Side-chain swaps in a minibinder against an Eisenbacteria zinc ribbon protein

The target was the C4-type zinc ribbon domain-containing protein from Eisenbacteria bacterium.

Target sequence: MNDQLQALVALQDLDLLIREAKDPERATQEEELGFPLGGVDKLERTRERLAKQIDDRLLQLYERMSRRYDRVVVRVEGSVCLGCFMGLPTAATRRVSDSRRVENCENCGRILYRI

Starting binder sequence: DDIEKEILDFAEAAIEYLEYLKKKKKLSDKEKEDIYRFVRKFVYLIIIFSDDDESVDKLIIYLFQAFDEIINNQ

Structure prediction before any mutation:
Amino acid sequence: MNDQLQALVALQDLDLLIREAKDPERATQEEELGFPLGGVDKLERTRERLAKQIDDRLLQLYERMSRRYDRVVVRVEGSVCLGCFMGLPTAATRRVSDSRRVENCENCGRILYRI
Amino acid sequence: DDIEKEILDFAEAAIEYLEYLKKKKKLSDKEKEDIYRFVRKFVYLIIIFSDDDESVDKLIIYLFQAFDEIINNQ
């Protein structure tokens, strides 16, 4: 998996963490367990640093897609997109394996990676 | 700060634990949820208590990647 996709997967996981940290019900539970209060600002600064490592076009695609899906960057297993579970053509499956290129699912538009 | 140092020293143990889990073939839904909660809480603590620098950012990327590999491993 190339460095751009590594950073994008981490950004996606961090965005989920930020969303949960902002959830009032979860924030109350964290306080009761003794975790530190008020970390969202630092989480967002970390997000900004991670986002700067990602090509602007890829980041813009991710952010547009994240308005539609909770998980935008998904794995390909065999020839199947694990976001929408549709089969990919053989040529598309081969292109996902090329670590120099970023490929999208032809059916759902999600950003594809392979381990 | 002593808290930051302890968190980062624990990071080696956390990495070893995640690498062990990558080899485990059968994870229950509860085990996957527990691993997700562990990684999220640990990354949160690293971010809160560590200085903003490149080595910390690389650690965060690594921890999230290891988690994703564990969850998607058959």
């Amino acid at each position: 998996m190339n460095d751009q996709l590594q950073a994008l997967v981490a950004l996606q996981d961090l965005d989920l963490l930020i969303r949960e940290a902002k959830d009032p019900e979860r924030a109350t539970q964290e306080e009761e367990l003794g975790f530190p209060l008020g970390g969202v600002d630092k989480l967002e600064r970390t997000r900004e640093r991670l986002a700067k490592q990602i090509d602007d076009r890829l980041l813009q695609l991710y952010e547009r897609m994240s308005r539609r899906y909770d998980r935008v960057v998904v794995r390909v297993e065999g020839s199947v997109c694990l976001g929408c579970f549709m089969g990919l053509p053989t040529a598309a499956t081969r292109r996902v394996s090329d670590s120099r290129r970023v490929e999208n699912c032809e059916n759902c538009g999600r950003i594809l990676y392979r381990i | 700060d002593d808290i930051e140092k302890e968190i980062l020293d624990f990071a080696e143990a956390a990495i070893e634990y995640l690498e062990y889990l990558k080899k485990k073939k059968k994870l229950s839904d509860k085990e996957k949820e527990d691993i997700y909660r562990f990684v999220r809480k640990f990354v949160y603590l690293i971010i809160i208590f560590s200085d903003d620098d490149e080595s910390v950012d690389k650690l965060i990327i690594y921890l999230f990647q290891a988690f994703d590999e564990i969850i998607n491993n058959q």

All structures and changes in binding described here were predicted for each variant, and none was measured.

The K41Q swap, in the binder's second helix, was computed to be neutral. K41 had only grazed target E30, whereas the glutamine hydrogen-bonded to target R26, and binder Y44 gained packing and a hydrogen bond with E30. These new contacts brought no clear benefit, and the starting design remained the running best.

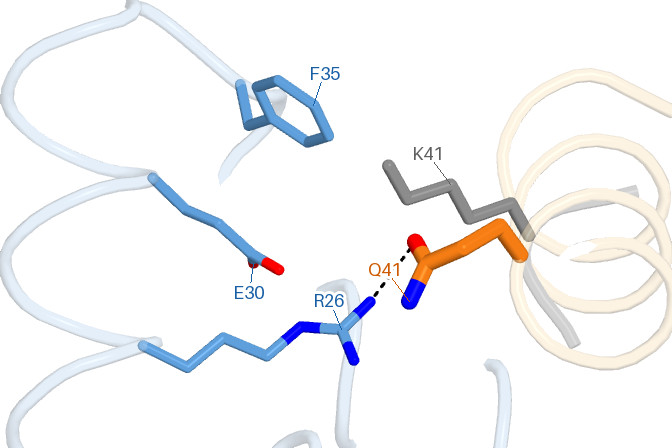
K41Q near target R26, E30 and F35, with the old side chain in gray, the new one in orange and target residues in blue. In every panel, a dashed line is a polar contact in that particular model; the discussion ignores those that don't recur across predictions.

S50G, in the loop after the second helix, was also computed to be neutral and was not kept. Serine and glycine both hydrogen-bonded to target K42 through the backbone, which requires no side chain. Nearby, binder D52 lost its salt bridges to target K42 and R49, while binder D53 took over the pairing with R49, perhaps in compensation.

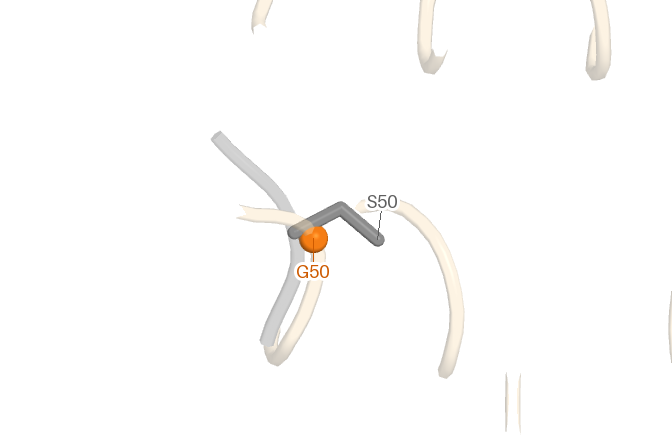
The binder's S50G swap, with no target residue close enough to be drawn.

In the third helix, F64L was computed to be unfavorable and was discarded. The phenylalanine ring had rested on target A10, D13 and L14, but leucine reached only A10. Binder D68 gained packing on target V9, while the salt bridge from binder D52 to target K42 was lost. The smaller side chain probably left too much of this patch of target helix uncovered.

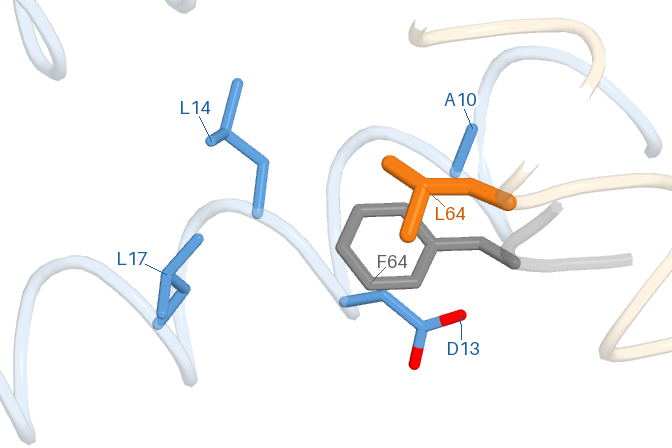
F64L beside target A10, D13, L14 and L17.

Computation rated D57F, also in the third helix, as strongly unfavorable, and it was dropped. The aspartate had formed a salt bridge with target R49. The mutant could not be placed reliably on the target, so its contacts offered no explanation, although a rigid aromatic ring may have been hard to accommodate here.

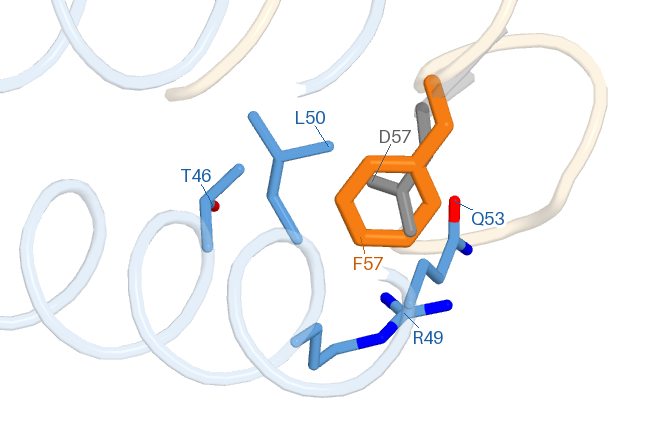
D57F with target T46, R49, L50 and Q53.

The second-helix swap I48F was computed to be unfavorable and was not retained. Isoleucine had packed on target G39; phenylalanine kept that contact, reached target P36 and made a backbone hydrogen bond to target K42. Other contacts shifted, with binder R40 losing its packing on target E20 but pairing with target E30, and binder D52 losing its salt bridge to K42. The ring's bulk may have disturbed the seating of the helix.

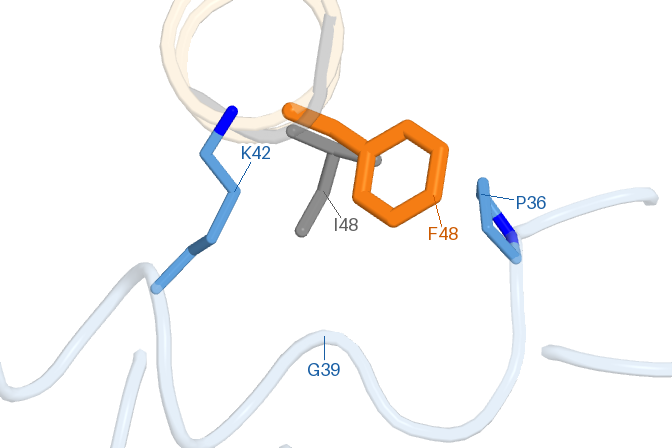
I48F against target P36, G39 and K42.

At the same position, I48V was computed to make no real difference. Valine packed on target P36 instead of G39 and made a backbone hydrogen bond to target K42. Phenylalanine had gained the same contacts, suggesting that its size was what had counted against it. The starting design remained the running best.

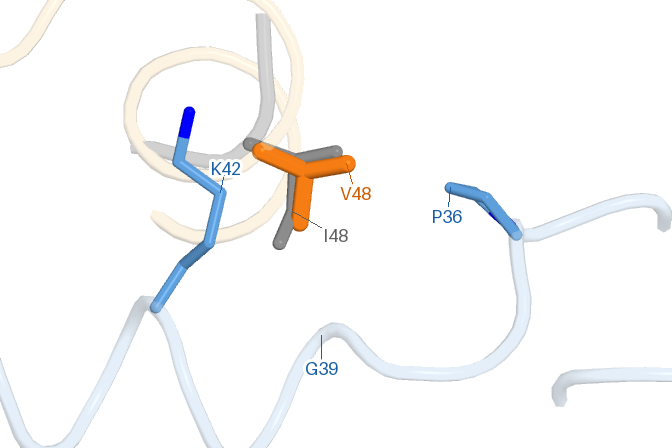
I48V against target P36, G39 and K42.

Q65N, in the third helix, was computed to be favorable and became the running best. Glutamine had packed on target M1 and Q6 and hydrogen-bonded to Q6. Asparagine, shorter by a methylene, gave up M1, packed on Q6 and target V9, and hydrogen-bonded to the backbone of Q6. Binder D68 also came to rest on V9. The shorter amide may have let the binder helix sit more snugly along the target's N-terminal helix.

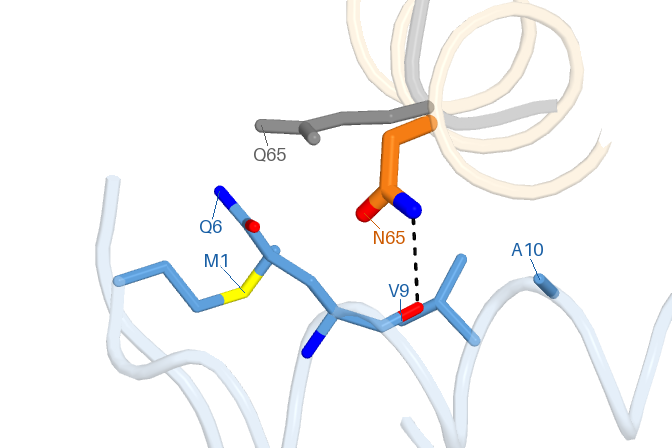
Q65N among target M1, Q6, V9 and A10.

Added to this Q65N design, Y36R had a neutral computed effect and was left out. Neither tyrosine nor arginine at this second-helix position made lasting contact with the target, which probably explained why so large a chemical change mattered so little.

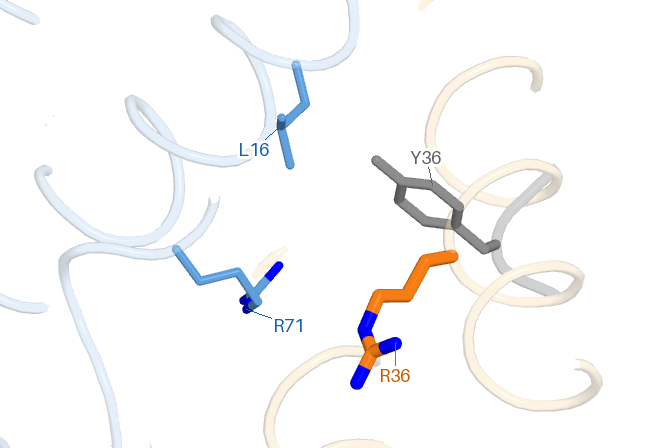
Y36R with target L16 and R71.

The double mutant K41L/I47L, with both swaps in the second helix, was computed to be unfavorable and was set aside. K41 had only brushed target L33, and its replacement packed on target F35. I47 had packed on target K42, L43 and T46; leucine kept the backbone hydrogen bond to K42 but no longer packed on that residue. Isoleucine branches closer to the backbone and may have fitted this surface better, but neither swap was tested alone, so the penalty could not be assigned.

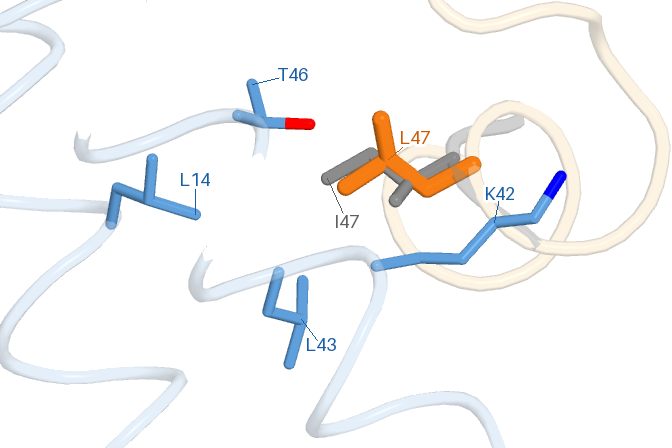
The I47L swap of K41L/I47L, with target L14, K42, L43 and T46.

D57L was computed to be neutral and was not carried forward. In the running best, D57 both packed on target R49 and formed a salt bridge with it. Leucine lost the charge pairing but packed on R49 and target L50, while binder D53 gained a backbone hydrogen bond to R49. The salt bridge therefore appeared replaceable, and the earlier D57F result more likely reflected the ring's size or shape than the missing charge.

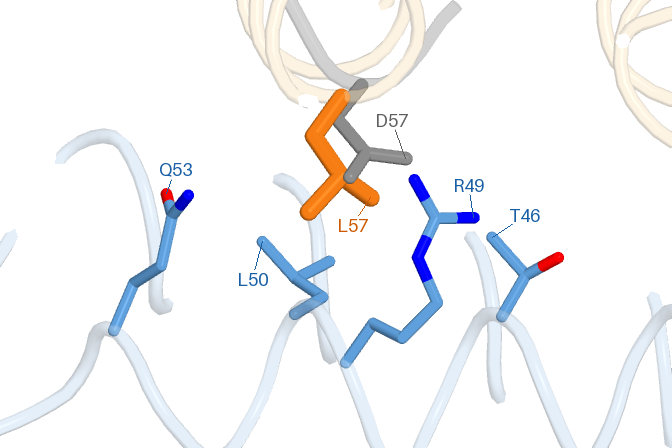
D57L with target T46, R49, L50 and Q53.

The third-helix swap D68E was computed to be favorable, making Q65N/D68E the running best. Aspartate had packed on target V9 while lying near the like charge of target D13. Glutamate kept the V9 contact, added packing on D13 and reached target R71 to form a salt bridge. Since the acid still lay close to D13, the gain probably came from longer reach rather than relief of repulsion.

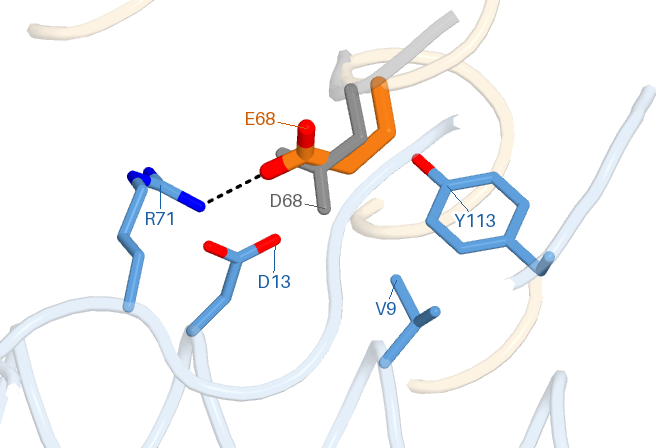
D68E among target V9, D13, R71 and Y113.

For V43W/D53N, the computed effect was strongly unfavorable, and both swaps were dropped. V43, in the binder's second helix, had packed on target L17, and D53, in the following loop, had packed on and formed a salt bridge with target R49. No dependable binding arrangement emerged for the mutant. Crowding by tryptophan, loss of the loop's charge, or both could have been responsible.

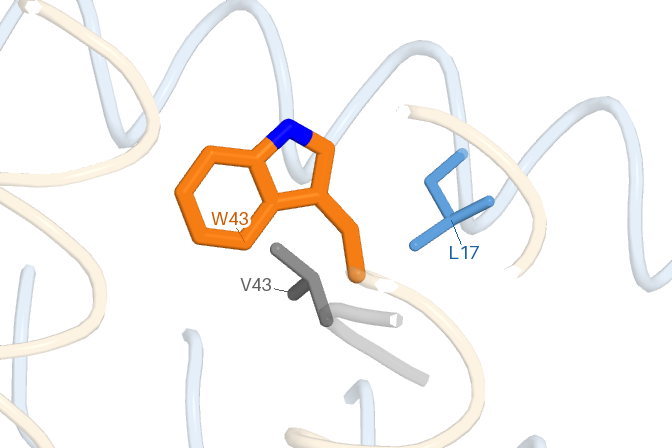
The V43W swap of V43W/D53N, beside target L17.

The pair I48V/F67L was computed to be favorable, and both swaps joined Q65N/D68E in the running best. Valine again packed on target P36 instead of G39, this time without the backbone hydrogen bond to target K42 that I48 had been making. In the third helix, F67 had only skimmed target D13, and leucine made no persistent target contact. These contacts did not account for the gain. I48V alone had been neutral, but on the starting design, so neither swap could be credited separately.

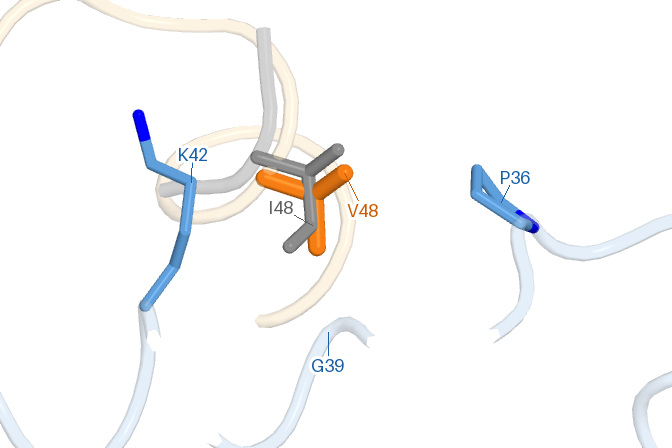
The I48V swap of I48V/F67L, with target P36, G39 and K42.

Y44R, in the second helix, was computed to be neutral despite considerable rearrangement, and was not adopted. Tyrosine had packed on target F35 and L43 and hydrogen-bonded to the backbone of target P36. Arginine packed on target L17, A21 and L43, formed a salt bridge with target E30 and hydrogen-bonded to the backbone of target G38. Elsewhere, binder D51 paired with target K42, while binder D52 lost its hold on target R49. The gains and losses apparently balanced.

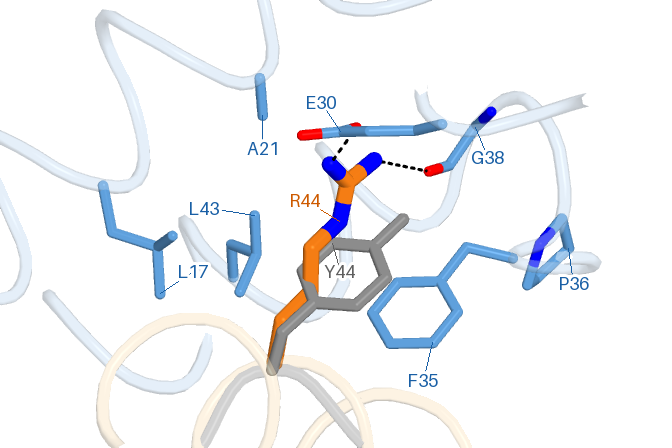
Y44R among target L17, A21, E30, F35, P36, G38 and L43.

Computation likewise rated I7V as neutral, and the running best was unchanged. Neither side chain at this position in the binder's first helix engaged the target consistently, so removing a methyl group presumably left the interface undisturbed.

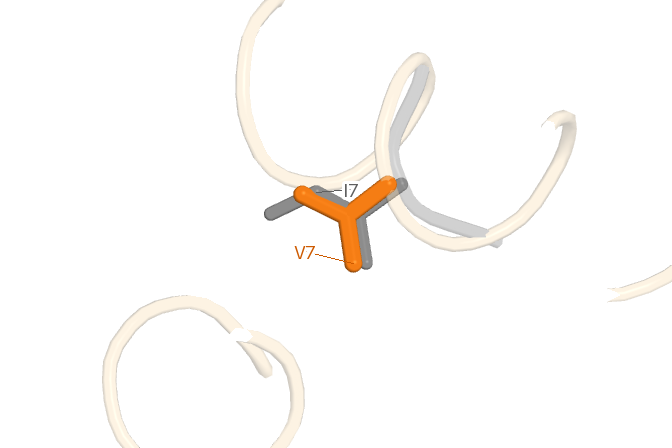
The binder's I7V swap, with no target residue near enough to be shown.

Combining Y36R/Y44R was computed to be neutral, and the pair was not kept. Y36 had lightly touched target L16, whereas R36 lay near the like charge of target R71, as binder R40 now did too. R44 again traded the tyrosine's contacts for packing on target L17 and A21, a salt bridge with target E30 and a hydrogen bond to the backbone of target G38. The clustered positive charges carried no evident net cost, consistent with each swap having been neutral alone.

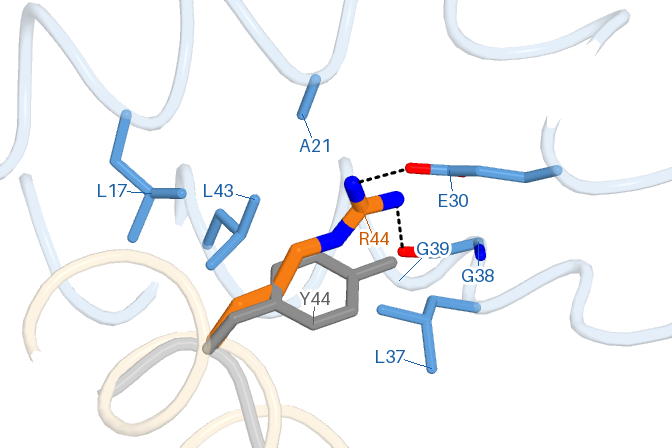
The Y44R swap of Y36R/Y44R, with target L17, A21, E30, L37, G38, G39 and L43.

The best design overall was I48V/Q65N/F67L/D68E. Its interface was modelled with confidence, and its predicted binding was far more favorable than that of the starting design.

Final binder sequence: DDIEKEILDFAEAAIEYLEYLKKKKKLSDKEKEDIYRFVRKFVYLIIVFSDDDESVDKLIIYLFNALEEIINNQ

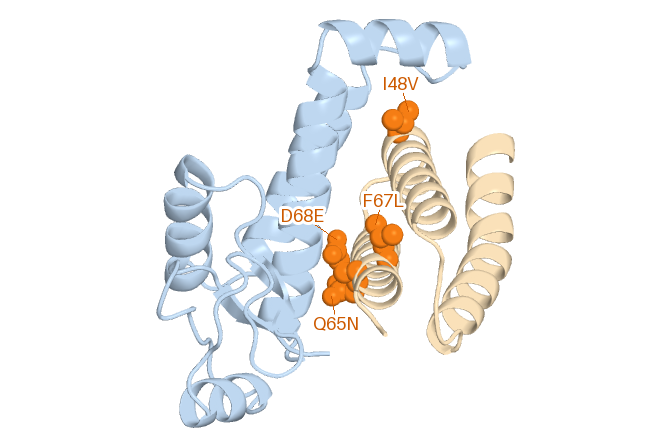
The final complex, with the target in pale blue, the binder in pale orange and the side chains that differ from the start as orange spheres.

Overall, the predictions favored a binder that gripped this target with its second and third helices and the loop between them. On the third helix, they favored an aromatic ring at 64 over target A10, D13 and L14, a short amide at 65 against target Q6 and V9, and an acid at 68 long enough to reach target R71. Binder I61, against target Q6, A10 and L50, and binder N72, against target R75, also contributed contacts but were never varied.

On the second helix, the models favored a compact branched side chain at 48 beside target P36 and G39, with valine helping only in a mutant that also carried F67L. Isoleucine remained the safer choice at 47, against target K42, L43 and T46, while 44 accepted tyrosine or arginine. Binder R40 paired with target E20, and binder D52 and D57 met the basic patch of target R45 and R49, although leucine could stand in at 57. The changes to avoid, according to the predictions, were phenylalanine at 48 or 57, leucine at 64, and the combinations K41L/I47L and V43W/D53N.